# Editing an antibody against ribosomal protein L29

The target is Bacillus 50S ribosomal protein L29, a component of the large ribosomal subunit. The site is a helical surface that mixes charged and polar side chains with hydrophobic ones.

Target sequence: MDEKTKELMKERINELKSELKQSVEEKEVVQSFINKQEGSIPTVVNDTLRRQIRKLTSNIKSIEASLKHYE

Starting antibody Fv: VH: QVQLVESGGGLVKPGGSLRLSCVSSGFTVSKNRMSWVRQAPGGGLEWVANINLDGDKIYYVDSVKGRFTSSRDNTKNSLFLQLNSLRAEDTGIYYCTRNRSFDQNWGQGTLVTVSS VL: DVVLTQSPLSLPVILGQPASISCRSSQSLLLLFFVYFFNWFQQRPGQSPRRLIYKVSERASGVPERFSGSGSGTDFTLEISRVEAEDVGIYYCMQDLVSSLTFGQGTKVEIK

The predicted pose of the binder on its target:
């Protein structure tokens, strides 16, 4: 692997770390909102927020799996 | 709704210059990985430049290195690509892209034509 | 560098029939553990590219179920189970292994 590719991979790993942090924070914000409403959220809104939680959870797992191999 | 709008393309002679702009809305450019991708007429997609998340490192494809300079203006939520010493092979549609690992957005593109 | 090679580059299709596009990576994405960053894009005539498939096999929002992706390592496939008229366009594989984004050459899908 050439030096340019190594440098671009290093930058990509840093981008993944930042994206992971952002995704965790986004998930925490959405989850906190759901918890604070204690079941008073309309069904359509609740379903949308739960889909976002599932999407974020799946994305976080994928990023974590990739990062473990570059430690 | 995420939108990216490129502008600044046009017809120039070889050796000329253009400045492309990408005005973004629905997300913050300073918190996203951004790229320039081009497409020659009838051709495929070619990555041109990448601005890292922090905005302090910019990577270019070898064919444009030294001739193209990209930059970011966070106050205008905008990305720029300065095209210098243009060649015929630089002709194409130039797209800016927002690149998250599992979500990617493209503008409509702006046409750059380099011809005598 | 990582190179993506698509096959075929031109794919005439018959409406209602299946179609398949292959993409081969010059380096194993499994060995680099970046397989999750393998994508398929569709570019309809006169439009910008849009993501169809991410994580090798996941459909992006609004993408019909007739599109499916598969593969691992160096060999990846996009399948259209029943081609429709709106599927005409150019299809690209893409990997986001490094910050430079890598695209295949494209496969032009046309109705016979």
């Amino acid at each position: 692997m050439d030096e340019k590719t190594k440098e671009l991979m290093k930058e990509r790993i840093n981008e993944l770390k930042s994206e992971l942090k952002q995704s965790v924070e986004e998930k925490e914000v959405v989850q906190s909102f759901i918890n604070k409403q204690e079941g008073s959220i309309p069904t359509v809104v609740n379903d949308t927020l739960r889909r976002q939680i599932r999407k974020l959870t799946s994305n976080i797992k994928s990023i974590e799996a990739s990062l473990k191999h570059y430690e | 709704q995420v939108q990216l709008v490129e502008s600044g393309g046009g017809l120039v002679k070889p050796g000329g210059s253009l400045r492309l702009s990408c005005v973004s809305s629905g997300f913050t450019v300073s918190k996203n990985r951004m790229s320039w991708v081009r497409q020659a007429p009838g051709g495929g997609l070619e990555w041109v430049a990448n601005i890292n998340l922090d905005g302090d490192k910019i990577y270019y494809v070898d064919s444009v290195k030294g001739r193209f300079t990209s930059s970011r203006d966070n106050t205008k939520n905008s990305l720029f690509l300065q095209l210098n010493s243009l060649r015929a092979e630089d002709t194409g549609i130039y797209y800016c892209t927002r690149n998250r690992s599992f979500d990617q957005n493209w503008g409509q593109g702006t046409l750059v034509t380099v011809s005598s | 560098d990582v190179v993506l090679t698509q096959s075929p580059l031109s794919l005439p299709v018959i409406l209602g029939q299946p179609a398949s596009i292959s993409c081969r990576s010059s380096q194993s994405l499994l060995l680099l553990f970046f397989v999750y960053f393998f994508n398929w894009f569709q570019q309809r005539p006169g439009q910008s590219p849009r993501r169809l498939i991410y994580k090798v096999s996941e459909r992006a929002s609004g993408v019909p179920e007739r599109f499916s992706g598969s593969g691992s390592g160096t060999d990846f496939t996009l399948e259209i189970s029943r081609v429709e008229a709106e599927d005409v366009g150019i299809y690209y594989c893409m990997q986001d292994l490094v910050s430079s984004l890598t695209f295949g050459q494209g496969t032009k899908v046309e109705i016979k």

All structures here are models, and every verdict on binding is computed from them, not measured. Numbering is sequential along each chain. Antibody residues are marked VH or VL, and unmarked residues belong to the target. Each mutant is compared with the baseline, the best design up to that point.

## VH S to F at position 101; VL F to M at position 33 and F to L at position 34

VH S101 hydrogen-bonds to R12 and E19, VL F33 rests against H69, and VL F34 contacts R12, L16 and Y70. What happens when one loop gains a ring and the other loses two?

Prediction: The mutant underperforms in silico by a wide margin, and the starting design remains the baseline. The pose shifts. VH F101 meets L16 and keeps only the backbone bond to E19, VL M33 touches Y70, and VL L34 has no stable contact. Losing the broad aromatic surface at VL 34 may be costly, though no edit is isolated.

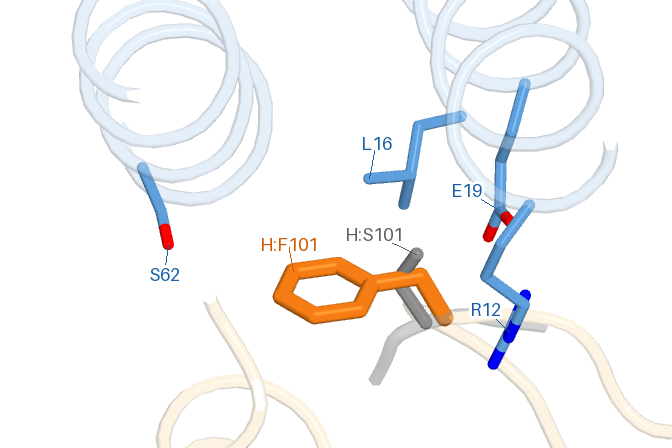
VH S to F at position 101 near target R12, L16, E19 and S62, with the old side chain gray, the new one orange and target residues blue. In every panel, a dashed line is a polar contact in that particular model; the discussion ignores those that don't recur across predictions.

## VH S to T at position 101; VL S to N at position 100

VH S101 bonds to R12 and E19, while VL S100 has no regular partner. Do slightly larger polar side chains matter?

Prediction: Predicted affinity is about the same, so the baseline stays. VH T101 makes the same hydrogen bonds, probably because it keeps the hydroxyl. VL N100 reaches L8 without evident benefit.

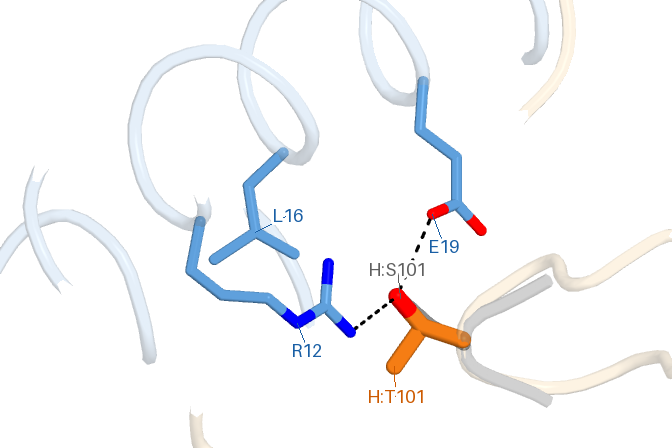
VH S to T at position 101, with target R12, L16 and E19.

## VH N to H at position 50 and F to T at position 102; VL D to W at position 96

VH N50 makes no stable contact, VH F102 lies against N59, S62 and I63, and VL D96 holds R12 through a salt bridge and a backbone hydrogen bond. How does this combination fare?

Prediction: It is predicted to bind far more weakly and is set aside. No reliable pose emerges, so new contacts cannot be read. Threonine probably covers less helix than a ring, and tryptophan cannot balance the charge of R12. Either could contribute.

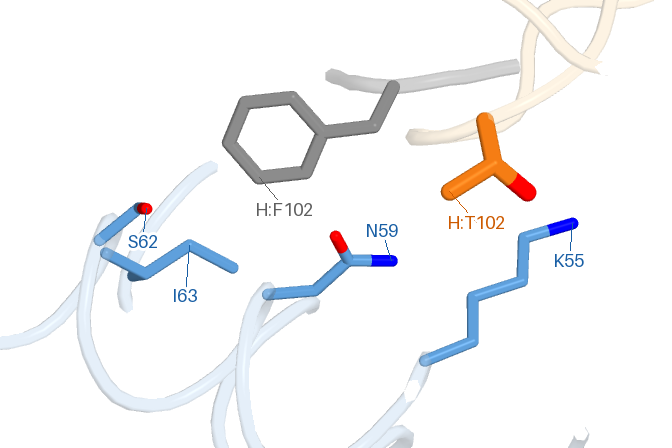
VH F to T at position 102, laid onto the baseline pose, with target K55, N59, S62 and I63.

## VH K to Q at position 31, R to D at position 33 and S to F at position 101; VL S to E at position 99

VH K31 grazes Q22, VH R33 forms a salt bridge with E15 near the like-charged R12, and VH S101 bonds to R12 and E19. VL S99 lightly brushes L8, E11, R12 and E15. What does a more negative binding surface do?

Prediction: The mutant is predicted to bind much worse, leaving the baseline in place. Its placement is uncertain, but two new carboxylates near the target's glutamates, one replacing the partner of E15, plausibly cause repulsion.

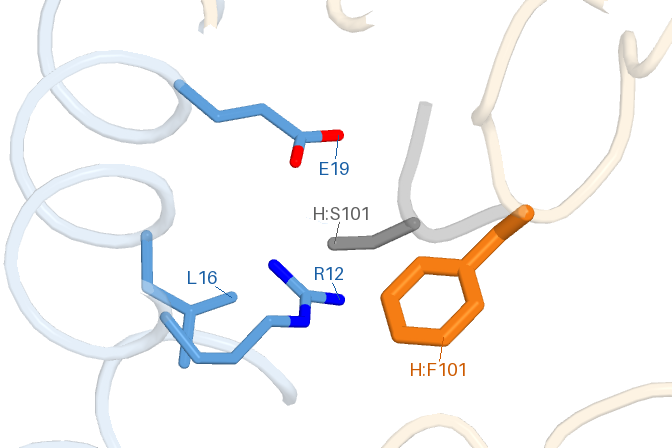
VH S to F at position 101, laid onto the baseline pose, with target R12, L16 and E19.

## VL V to I at position 35 and F to Y at position 37

In CDR-L1, VL V35 has no lasting contact and VL F37 lies against L16 and S66. What comes of adding a methyl group and a hydroxyl?

Prediction: This mutant outperforms in silico and becomes the baseline. The pose shifts, bringing VL I35 against S66, H69 and Y70, and VL Y37 against R12. VH K31 gains backbone bonds to S18 and Q22, while VH S101 loses its bond to R12. The gain may come from reseating the whole interface, and cannot be assigned to either edit alone.

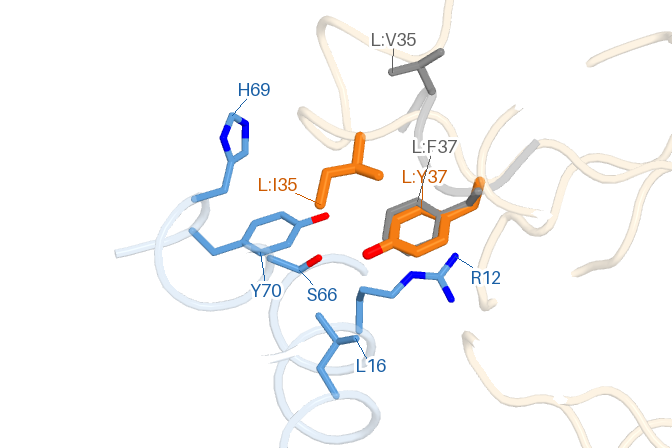
VL F to Y at position 37 and V to I at position 35, with the old binder laid onto the new pose, near target R12, L16, S66, H69 and Y70.

## VH R to Y at position 100; VL K to Y at position 55 and L to Q at position 97

VH R100 forms salt bridges with E19 and E26, VL K55 hydrogen-bonds to S62 and S66, and VL L97 skims L8 and R12. Can tyrosines stand in for the two basic residues?

Prediction: Predicted affinity is far lower, and the baseline is kept. The model finds no dependable pose. Rigid rings may fit poorly where flexible polar side chains reach the helices, but the cause is unresolved.

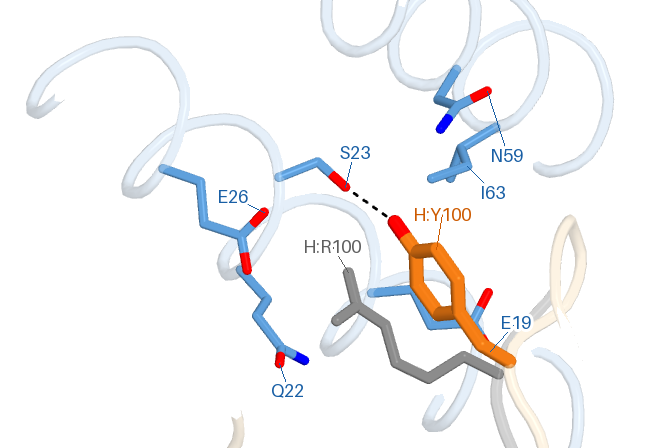
VH R to Y at position 100, with target E19, Q22, S23, E26, N59 and I63.

## VH L to I at position 53 and F to G at position 102; VL L to Y at position 32 and Y to R at position 37

VH L53 touches N14 and S18. VH F102 contacts N59, S62 and I63, and its backbone bonds to E19. VL L32 just reaches T5 and M9, and VL Y37 rests on R12. How does the interface respond?

Prediction: The mutant underperforms badly in silico and is dropped, with no trustworthy pose. Glycine removes the ring at VH 102, and arginine at VL 37 would put a positive charge beside R12. Both are plausible liabilities.

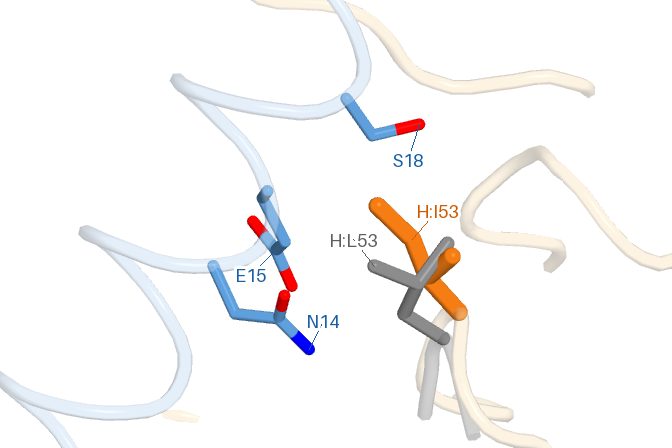
VH L to I at position 53, laid onto the baseline pose, with target N14, E15 and S18.

## VH K to R at position 31; VL Y to R at position 37

The backbone of VH K31 bonds to S18 and Q22, and VL Y37 leans on R12. What is the effect of arginine at both positions?

Prediction: Binding is predicted to be much weaker, so the baseline holds. Again the pose is unreliable. The VH edit preserves charge, which makes repulsion between VL R37 and R12 the likelier explanation.

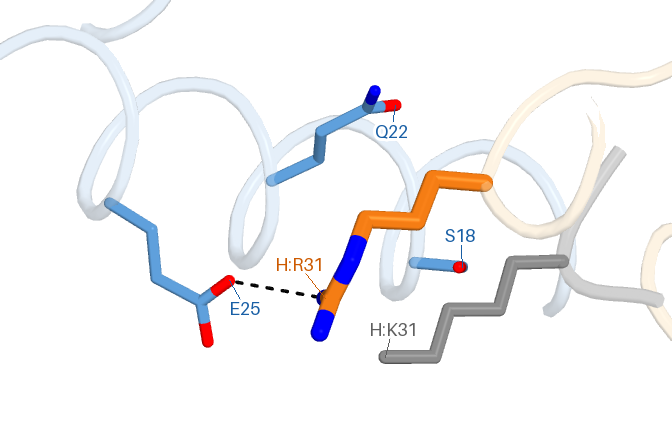
VH K to R at position 31, with target S18, Q22 and E25.

## VH K to R at position 31 and F to H at position 102; VL V to P at position 98

VH K31 makes backbone bonds to S18 and Q22. VH F102 covers N59, S62 and I63, with a backbone bond to E19, and VL V98 contacts L8, E11 and R12. How do arginine, histidine and proline compare?

Prediction: The mutant is predicted to bind more tightly and is the new baseline. VH H102 still contacts N59 and I63 and adds side-chain hydrogen bonds to E19 and S62, so a polar ring appears to suit this partly polar patch. VL P98 extends its contacts to E15 and may stiffen the loop. VH R31 keeps the bond to S18. Credit is shared, but the tolerance of VH R31 here further implicates VL R37 in the previous mutant.

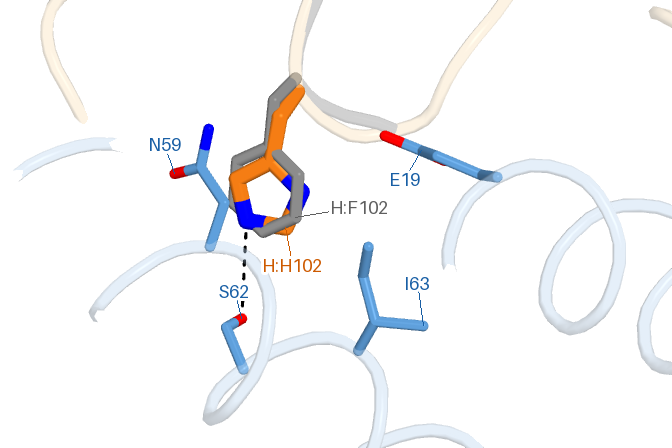
VH F to H at position 102, with target E19, N59, S62 and I63.

## VH Y to M at position 59; VL D to N at position 96

VH Y59 only grazes E7 and E11, while VL D96 makes its salt bridge and backbone bond with R12. Does a neutral amide serve as well as the acid?

Prediction: The mutant is predicted to bind far worse and is not kept. No credible pose results. Asparagine has nearly the shape of aspartate, which points to the lost charge, although the VH edit could also contribute.

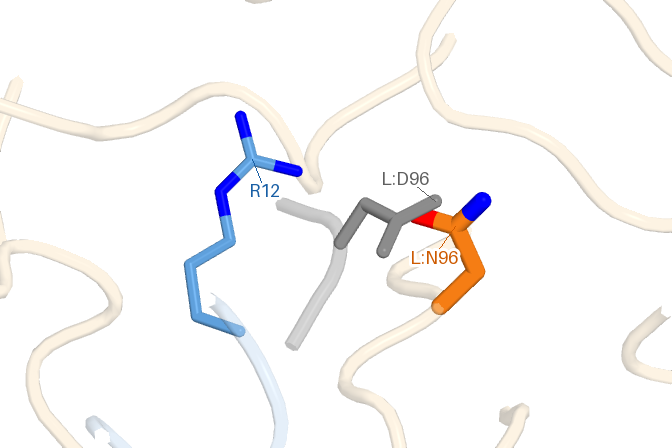
VL D to N at position 96, with target R12.

## VH Y to R at position 59; VL D to Y at position 96 and L to V at position 97

VH Y59 sits at the fringe of E7 and E11, VL D96 pairs with R12, and VL L97 brushes R12. What follows from placing an arginine near the glutamates and a ring near R12?

Prediction: Predicted affinity falls sharply, and the baseline is unchanged. The model cannot place this mutant with confidence. All three replacements of VL D96 accompany large losses, suggesting that its salt bridge matters, though each comes with other edits.

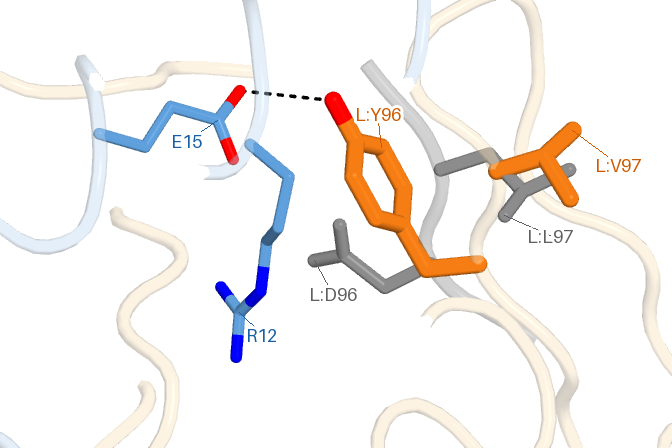
VL D to Y at position 96 and L to V at position 97, with target R12 and E15.

## VH R to Q at position 100 and S to L at position 101; VL F to N at position 33 and E to N at position 58

VH R100 contacts E19, hydrogen-bonds to Q22 and forms a salt bridge with E26. VH S101 bonds to E19 through both side chain and backbone. VL F33 touches H69, and VL E58 has no stable partner. What do three amides and a leucine bring?

Prediction: This combination is predicted to bind better and takes over as the baseline. VH Q100 gives up the salt bridge but retains E19 and Q22. VH L101 keeps the backbone bond and settles against L16, while neither VL asparagine makes a steady contact. Covering hydrophobic L16 may help. Phenylalanine also reaches L16 in an earlier, losing mutant, so either its bulk or its companion edits may explain the difference.

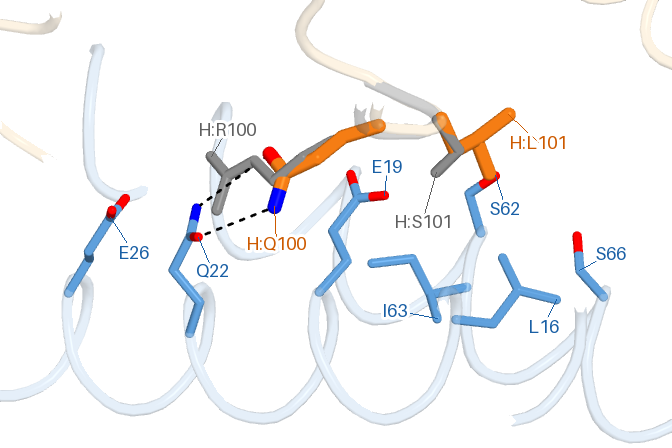
VH S to L at position 101 and R to Q at position 100, with target L16, E19, Q22, E26, S62, I63 and S66.

## VH V to I at position 29, D to G at position 54 and Q to V at position 104

None of these three VH residues touches the target consistently. Can they influence binding indirectly?

Prediction: The mutant performs about equally in silico, and the baseline stays. The new residues also lack stable contacts. VH Y59 gains a bond to E11 as VH N52 loses one, and such exchanges may cancel out.

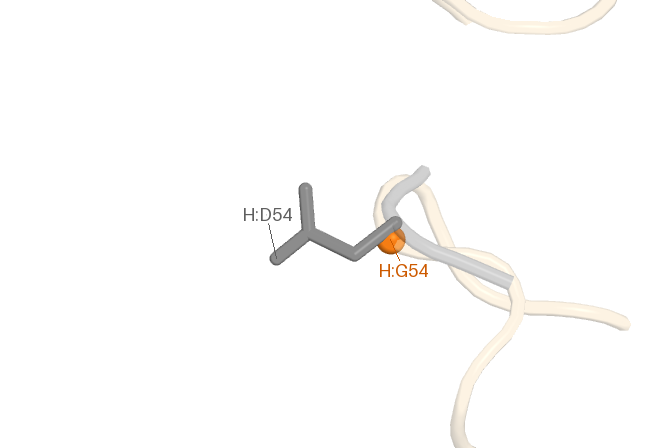
VH D to G at position 54, with no target residue close enough to be drawn.

## VH N to T at position 52 and D to G at position 103

VH N52 rests against E11 and hydrogen-bonds to it, while VH D103 is only just within reach of E19. What do smaller residues change?

Prediction: Predicted affinity hardly moves, so the edits are not carried forward. VH T52 and VH G103 make only glancing contacts with E11 and E19, respectively. The bond from VH N52 seems dispensable, or is offset by new bonds to Q22 and N59 elsewhere.

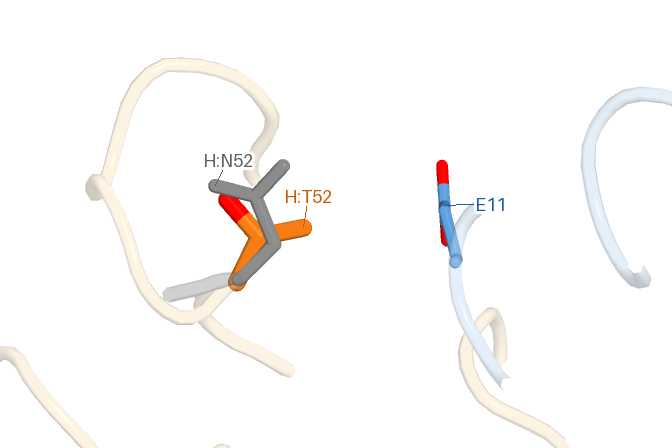
VH N to T at position 52, with target E11.

## VH R to L at position 33, L to F at position 53 and K to R at position 57

VH R33 forms a salt bridge with E15, VH L53 lies against that same glutamate, and VH K57 pairs with E7 and E11. How does this acidic stretch receive the replacements?

Prediction: The mutant is predicted to bind more weakly, and the baseline stands. VH L33 scarcely reaches E15, VH F53 has no stable contact, and VH R57 pairs only with E7. Leaving E15 and E11 without these charged partners probably outweighs any relief from removing a positive charge near R12.

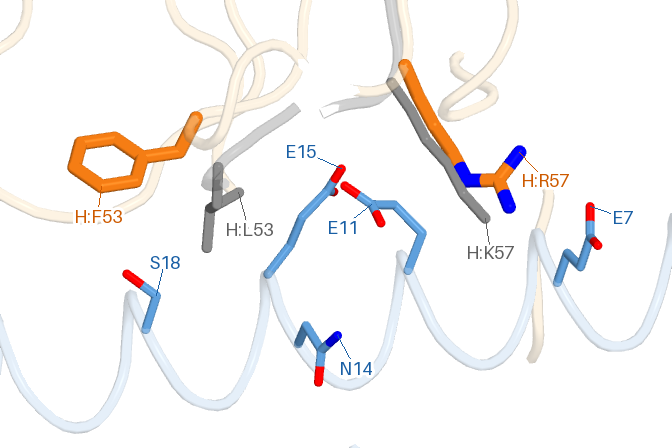
VH L to F at position 53 and K to R at position 57, with target E7, E11, N14, E15 and S18.

## The best design and what L29 wants

The best design carries VH R31, Q100, L101 and H102, together with VL N33, I35, Y37, N58 and P98. It is predicted to bind far better than the starting antibody, and its interface is modelled with confidence.

Final sequence: VH: QVQLVESGGGLVKPGGSLRLSCVSSGFTVSRNRMSWVRQAPGGGLEWVANINLDGDKIYYVDSVKGRFTSSRDNTKNSLFLQLNSLRAEDTGIYYCTRNQLHDQNWGQGTLVTVSS VL: DVVLTQSPLSLPVILGQPASISCRSSQSLLLLNFIYYFNWFQQRPGQSPRRLIYKVSNRASGVPERFSGSGSGTDFTLEISRVEAEDVGIYYCMQDLPSSLTFGQGTKVEIK

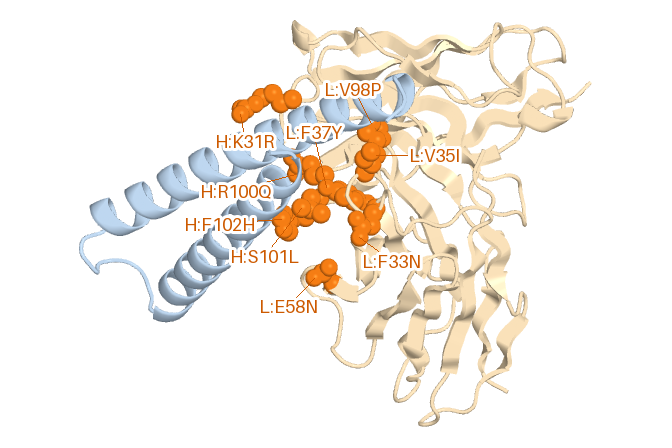
The whole final complex, with the target pale blue, the binder pale orange and side chains that differ from the start shown as orange spheres.

Because the edits come in groups, preferences at single positions are inferences. The predictions favor matching the charges along the target's first helix: an acid at VL 96 for R12, and basic residues at VH 33 for E15 and VH 57 for E7 and E11. VH R31 also pairs with E25 in the final model.

In CDR-H3, they favor a flexible polar residue at VH 100 for Q22, leucine at VH 101 against L16, and a hydrogen-bonding ring at VH 102 between E19, N59 and I63. The VL loops supply mainly nonpolar and aromatic surface. In the final model, VL F34 covers M9, H69 and Y70, VL I35 lies against L8 and M9, VL Y37 rests on R12, and VL P98 meets L8, E11 and R12.

The predictions weigh against removing the acid at VL 96, placing a positive charge at VL 37, shrinking VH 102 to a residue without a ring, and making VH 33 acidic or nonpolar.